The target is a DUF1883 domain-containing protein from Alphaproteobacteria, or possibly one domain of it: MVTFIHDRQFLNRGDVVIVECDHQCNVRVMDDHNFEKFKQGVQHRYYGGFYRILPARIVIPNSGYWNSTLDLGSRHAHVRHAVRYLKSSHVTAA

The starting design is a 93-residue helical minibinder: SEELIDKLYQIAAKFVVDALDAKPKDHAKLVKKYAENYGDLFDKNPELKKDIFAQGLKSAESSGKKDLAKVLKIKVKAKSFEEAEKLVKELQN

Backbone model:
């Protein structure tokens, strides 16, 4: 059984998800459809991957609900973590 | 600093979004625009540049935007925004 941390948030296209963790970990950002597949343990699509160095910064390509997950694979440990967002509306035009 | 890195990701996110919306004929223009405004900053941060454009590449592939995927593959490998602009123009020949 893979234990994971999960945050679901409506995000706008161009937002950036920032995942912080004090340990190397898998970070996945996925839509609801792929999150259901992730929970089922089947092939799914996501942004992110394995991060030896945090934070992970992941760009949101489309507006909608997004699921950010963090896991240590089959390892079980308490980690300090945070999920935060940079909103695209706060970017000054170049 | 973390603030600078966050800002670079926000700028790159805007580039990727603009490129996803643009027609293929306008991709070189977008590369030039971002090179003029932010090229030096990204060129000084090559690992961030590589990660950011690899994310954009995955988005383009997932969206079926093959022409954009080709442009983004060039930007991942190019040593500078100026080189990337040149290579994108050559691709369109």
């Amino acid at each position: 059984m893979v234990t994971f941390i999960h945050d679901r948030q409506f995000l706008n296209r161009g937002d950036v998800v920032i995942v912080e963790c004090d340990h190397q970990c898998n970070v996945r950002v996925m839509d609801d459809h792929n999150f259901e597949k992730f929970k089922q343990g089947v092939q799914h699509r996501y942004y992110g991957g394995f991060y030896r160095i945090l934070p992970a910064r992941i760009v949101i390509p489309n507006s909608g609900y997004w699921n950010s997950t963090l896991d240590l694979g089959s390892r079980h440990a308490h980690v300090r973590h945070a999920v935060r967002y940079l909103k695209s509306s706060h970017v000054t035009a170049a | 600093s973390e603030e600078l890195i966050d800002k670079l990701y926000q700028i790159a996110a805007k580039f990727v979004v603009d490129a996803l919306d643009a027609k293929p004929k306008d991709h070189a223009k977008l590369v030039k625009k971002y090179a003029e405004n932010y090229g030096d900053l990204f060129d000084k941060n090559p690992e961030l540049k590589k990660d950011i454009f690899a994310q954009g590449l995955k988005s383009a592939e997932s969206s079926g935007k093959k022409d954009l995927a080709k442009v983004l593959k060039i930007k991942v490998k190019a040593k500078s925004f100026e080189e990337a602009e040149k290579l994108v123009k050559e691709l369109q020949n």

The site on the target combines strand residues, including Arg57, Val59, Arg84 and Leu86, with loops carrying Arg13, Tyr46, Tyr47 and Val91. It offers positive charges, hydrophobic side chains and exposed backbone, and the binder starts out meeting it mainly through its first and third helices. All structures and outcomes here are computed, and none comes from a laboratory measurement.

Each candidate carries a substitution in the binder and is compared with the parent sequence, the best design up to that point.

What does Leu20Val do in the first helix? The modelled interface is essentially unchanged. The binder's Leu20 only grazes the target's Pro61, and the shorter valine makes no lasting contact, so there is probably little to lose. The parent sequence keeps leucine.

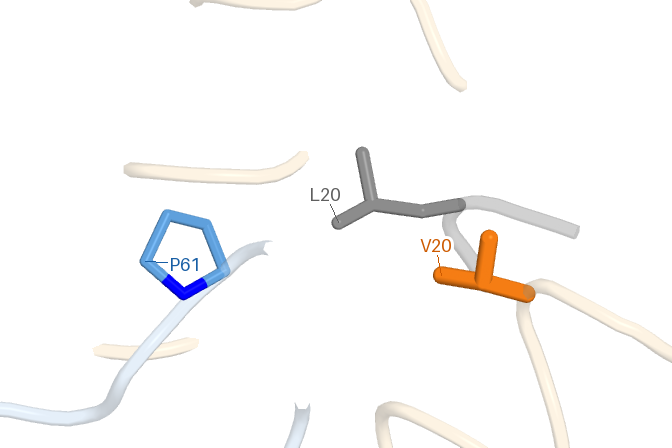
Leu20Val near the target's Pro61, with the old side chain in gray, the new one in orange and target residues in blue. These views use one predicted model apiece and draw its polar contacts as dashes; the text counts only contacts that most of the models share.

How does Asn37Lys, in the second helix, compare? The modelled interface improves. Asparagine rests against the target's Ala94, whereas lysine hydrogen-bonds to the target's Thr92, including its backbone. A longer, flexible donor plausibly reaches polar partners that asparagine cannot. This candidate becomes the parent sequence.

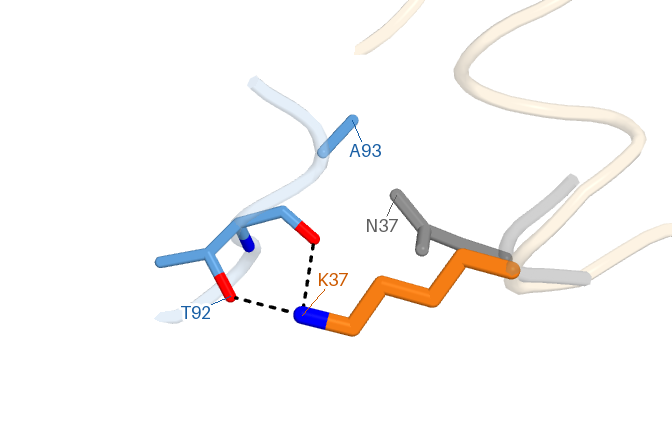
Asn37Lys with the target's Thr92 and Ala93, the old binder superimposed on the new pose.

What follows from Gln10Val, in the first helix? It is predicted to weaken binding greatly. The binder's Gln10 lies against the target's Leu86 and Val91 and hydrogen-bonds to the backbone of Lys87. With valine, the binder cannot be placed reliably. Valine is shorter and has no polar group, so the lost reach and hydrogen bond are likely causes.

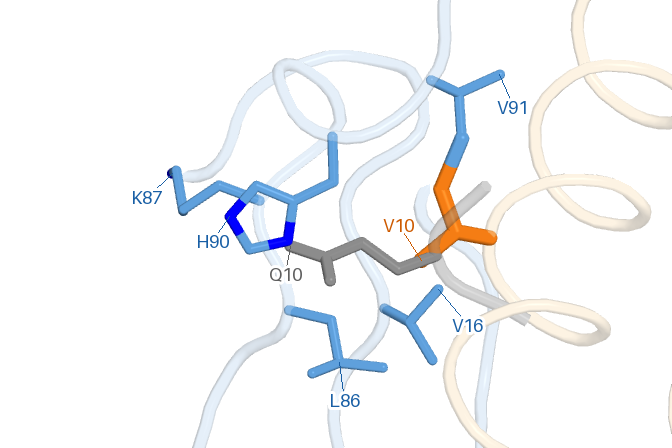
Gln10Val with the target's Val16, Leu86, Lys87, His90 and Val91.

And Gln10Phe, at the same position? The modelled interface deteriorates sharply, again with no trustworthy placement. Phenylalanine has ample surface for the target's Leu86 and Val91, but its ring cannot hydrogen-bond to the Lys87 backbone. Hydrophobic bulk is apparently no substitute for the amide, and glutamine stays.

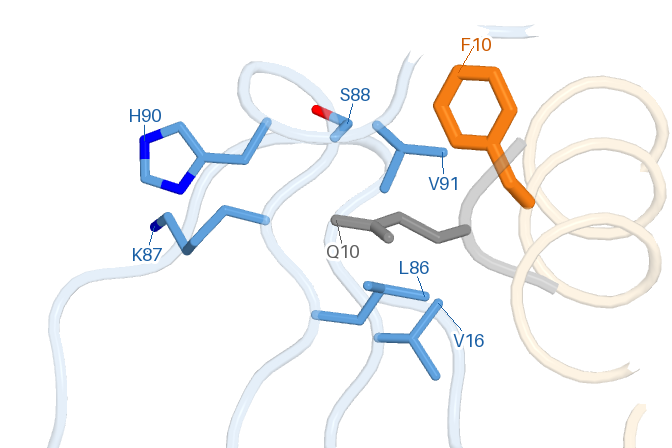
Gln10Phe with the target's Leu86, Lys87, Ser88 and Val91 among its neighbours.

What is the effect of Lys14Ile, one helical turn along? The modelled interaction gets weaker. Lysine touches the target's Ser88 and Val91, while isoleucine keeps only Ser88, and the pose shifts. The binder's Val17 and Asp18 gain bonds to the target's Arg13, but its Glu2, Ile5 and Asp6 lose packing against the target's Pro55, Arg57 and Ile18, respectively. The exchange seems unfavorable overall, and it is not kept.

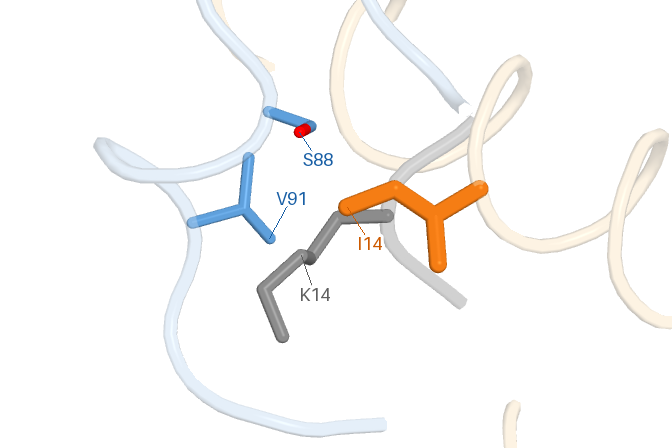
Lys14Ile beside the target's Ser88 and Val91.

Where does Tyr38Gly, in the second helix, leave the design? It scores below the parent sequence. Tyrosine leans on the target's Val91 and hydrogen-bonds to the Thr92 backbone, and glycine holds neither contact. The binder's Gln55 and Lys58 gain contacts, while its Glu2, Asp6 and Lys14 lose some. The missing ring probably matters, and glycine may also loosen the helix, so tyrosine remains.

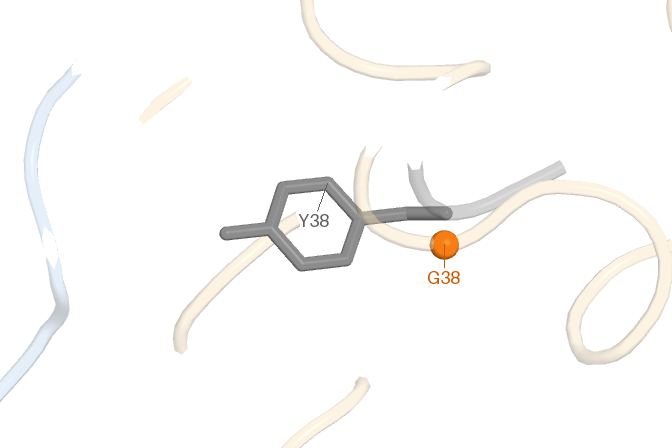
Tyr38Gly, with the old binder superimposed on the new pose and no target residue near enough to draw.

What about Glu2His, at the start of the first helix? It is expected to reduce affinity. Both side chains touch the target's Pro55, but only glutamate forms a salt bridge with its Arg57. The binder's Gln55 gains backbone hydrogen bonds, while its Lys14, Lys37 and Tyr38 lose contacts. Removing a negative charge beside an arginine is a reasonable explanation in this pose, and Glu2 is retained.

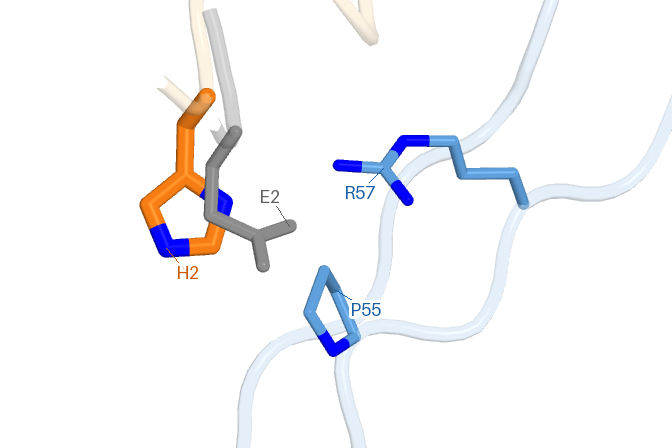
Glu2His beside the target's Pro55 and Arg57.

How does the first helix respond to Asp6Tyr? The modelled interaction gets much weaker. The binder's Asp6 forms salt bridges with the target's Arg57 and Arg84 while touching Ile18 and Leu86. Tyrosine yields no dependable pose. A small carboxylate suits a spot between arginines, and a large neutral ring presumably removes that attraction and crowds the site. Aspartate stays.

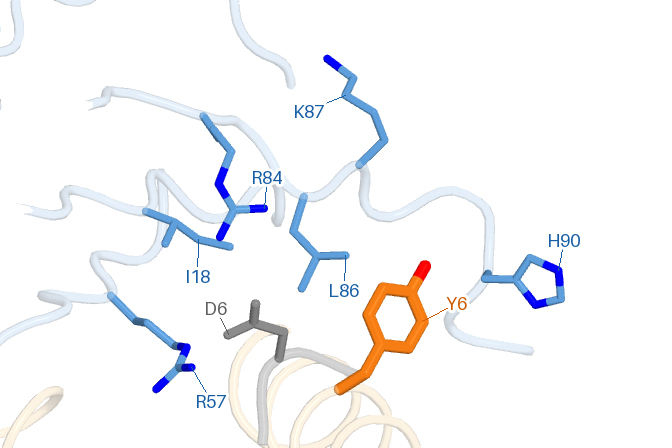
Asp6Tyr among the target's Ile18, Arg57, Arg84 and Leu86.

What happens with Lys14Thr, in the first helix? It is predicted to strengthen binding. Lysine's contacts with the target's Ser88 and Val91 dwindle to a faint touch of Val91, and the pose shifts. The binder's Val16 now meets the target's Val59, and its Val17 meets Pro61 and makes a backbone hydrogen bond to Arg13. Meanwhile the binder's Glu2 loses the target's Pro55 and Arg57, and its Ile5 also loses its packing against Arg57.

The benefit seems to come from how the helix settles, since threonine itself touches so little. Isoleucine also shifts the pose, with the opposite result, so removing lysine is not enough; threonine's smaller, more polar side chain may allow a better fit. The parent sequence now carries Asn37Lys + Lys14Thr.

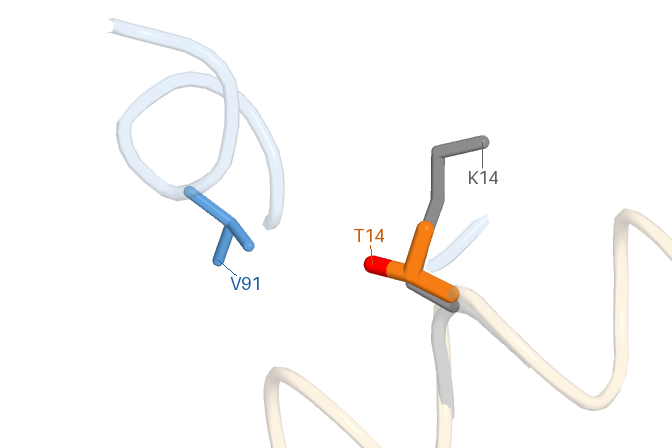
Lys14Thr near the target's Val91, the old binder superimposed on the new pose.

What comes of Tyr9Phe, which removes a hydroxyl from the first helix? The candidate scores far below the parent sequence. Either ring lies against the target's Arg57. The binder's Lys58 gains contact with the target's Gly49, and its Gln55 loses packing against Ala56 and Arg57. The hydroxyl may help organize this region, but the contacts do not explain so large a drop. Tyrosine is kept.

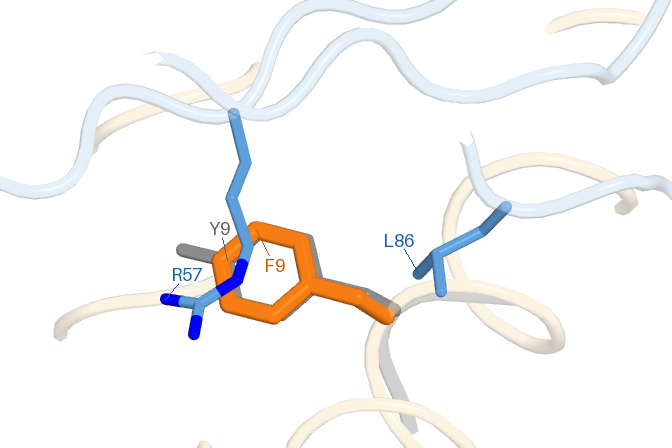
Tyr9Phe beside the target's Arg57 and Leu86.

How does Lys33Arg fare in the second helix? The modelled interface deteriorates severely. The binder's Lys33 has no persistent contact with the target, yet arginine leaves the placement of the binder uncertain. The charge is the same, and the contacts offer no explanation. The substitution is discarded.

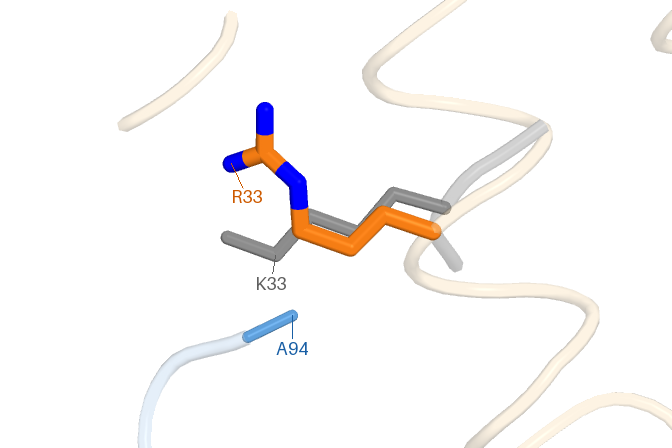
Lys33Arg near the target's Ala94.

What does Ile5Trp bring to the first helix? It is expected to reduce affinity substantially. In this parent sequence the binder's Ile5 only brushes the target's Arg57, and with tryptophan no reliable pose emerges. An indole can stack against arginine, but here it may be too bulky for the interface or for the binder's own fold. Isoleucine remains.

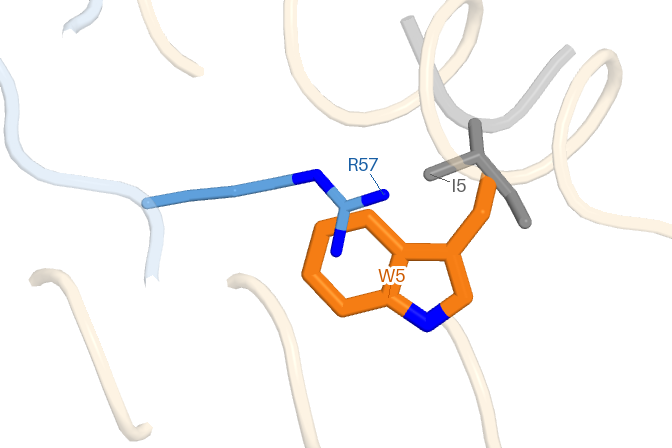
Ile5Trp beside the target's Arg57.

How does Lys58Gln play out in the third helix? The modelled interaction becomes far weaker. Lysine lies along the target's Gly48 and Tyr51 and hydrogen-bonds to the Phe50 backbone. Glutamine keeps that bond and the Gly48 contact but trades Tyr51 for Gly49. The binder's Gln55 picks up the target's Tyr51 and gives up packing against Ala56 and Arg57. Since the hydrogen bond survives, lysine's length or positive charge probably matters too, and it is retained.

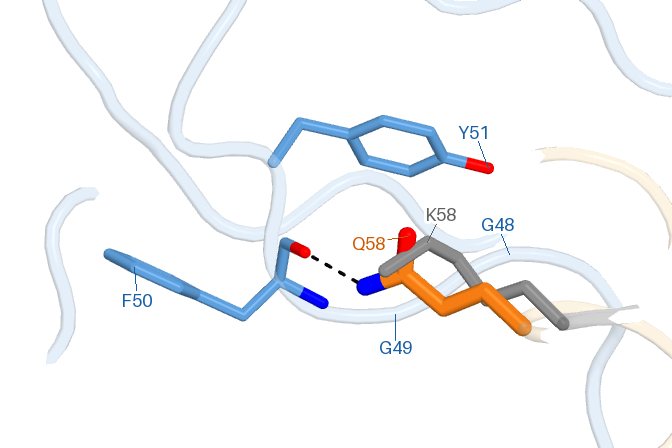
Lys58Gln with the target's Gly48, Gly49, Phe50 and Tyr51.

What results from Gly64Trp, in a binder loop? It is predicted to weaken binding markedly. Glycine sits just within reach of the target's Arg45, and the tryptophan candidate has no credible placement. The large ring may clash, or the loop may need backbone angles that glycine adopts most easily. The loop keeps its glycine.

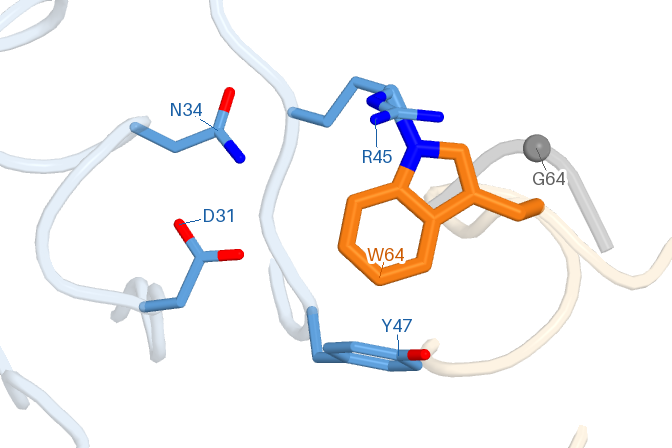
Gly64Trp with the target's Asp31, Asn34, Arg45 and Tyr47.

What does the charge reversal Lys58Glu do? The modelled interface deteriorates greatly, and the pose becomes unreliable. Lysine's ammonium group suits backbone carbonyls, such as that of the target's Phe50, and aromatic rings, such as its Tyr51. Glutamate is shorter and cannot donate a hydrogen bond. Together with the glutamine result, this suggests a need for a long, positive side chain, so lysine stays.

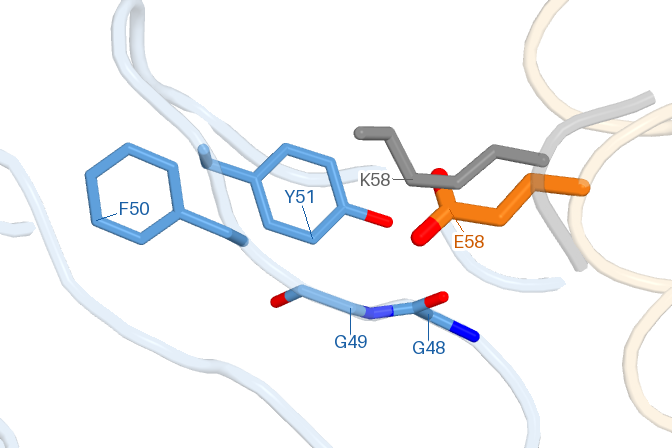
Lys58Glu by the target's Gly48 through Tyr51, the candidate superimposed on the parent's pose.

How does Gln10His compare with the parent sequence? It scores well below it. Histidine touches the target's Ser88 and Val91 but loses glutamine's Leu86 contact and its bond to the Lys87 backbone. The binder's Gln55 also loses packing against the target's Ala56 and Arg57. Polarity alone seems insufficient, perhaps because the rigid ring cannot aim a donor as glutamine does. Histidine is not adopted.

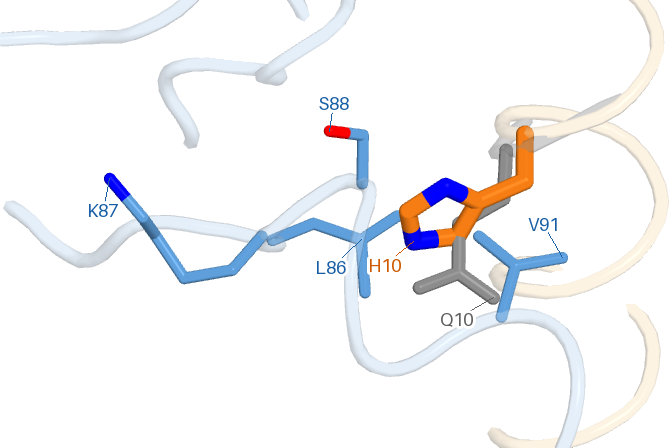
Gln10His with the target's Leu86, Lys87, Ser88 and Val91.

And what of Gln10Ala? It is expected to reduce affinity by a wide margin. Alanine keeps only the contact with the target's Val91. Farther away, the binder's Gln55 loses the target's Ala56, its Ser62 loses packing against Tyr46, and its Ser63 loses a backbone hydrogen bond to Tyr46. Small, branched, aromatic and polar replacements all do badly at position 10, which suggests that glutamine's combination of reach and hydrogen bonding helps seat the whole binder. It stays in place.

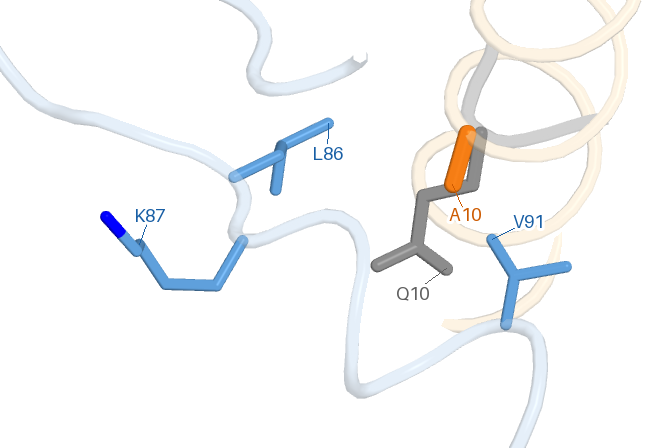
Gln10Ala with the target's Leu86, Lys87 and Val91.

The best design overall carries Lys14Thr + Asn37Lys. It scores far above the starting design, and its interface is predicted with confidence: SEELIDKLYQIAATFVVDALDAKPKDHAKLVKKYAEKYGDLFDKNPELKKDIFAQGLKSAESSGKKDLAKVLKIKVKAKSFEEAEKLVKELQN

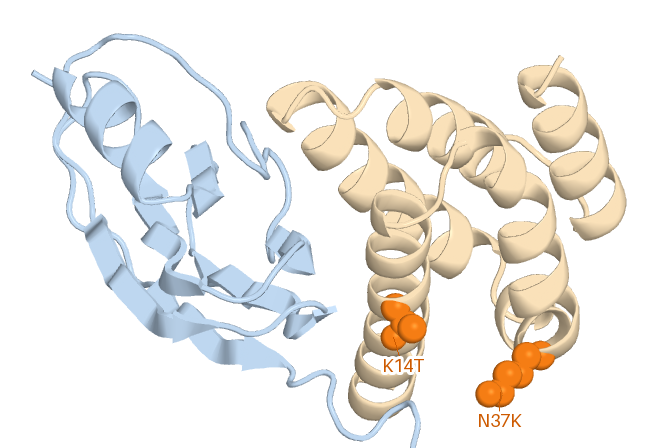
The final complex, with the target in pale blue, the binder in pale orange and the side chains that differ from the start as orange spheres.

The predictions favor a binder whose first helix matches the target's arginines and hydrophobic patches. That means a small acid at position 6 for the target's Arg84, tyrosine at 9 against Arg57, and glutamine at 10 to touch Leu86 and Val91 while bonding to the Lys87 backbone. In the final model, the binder's Ala13, Val16, Val17 and Leu20 cover the target's Val59 and Pro61, and its Asp18 and Asp21 pair with Arg13, although of these only position 20 is varied.

On the third helix, the predictions favor a long, positive lysine at 58 against the target's Gly48, Phe50 and Tyr51. The binder's Gln55, Ser59, Ser62 and Ser63, all untested, add hydrogen bonds to the target's backbone at Pro55, Arg57, Gly48 and Tyr46. Threonine at binder position 14 and lysine at 37 are preferred, though neither is a main contact in the final pose. Glu2 and Tyr38 are likewise preferred over the replacements tried in the earlier pose.

The predictions disfavor large aromatics at binder positions 5, 6, 10 and 64, isoleucine at 14, every tested replacement of Gln10, and neutralizing or reversing the charge at 58. Even conservative substitutions call for caution, since Tyr9Phe and Lys33Arg both carry large predicted penalties.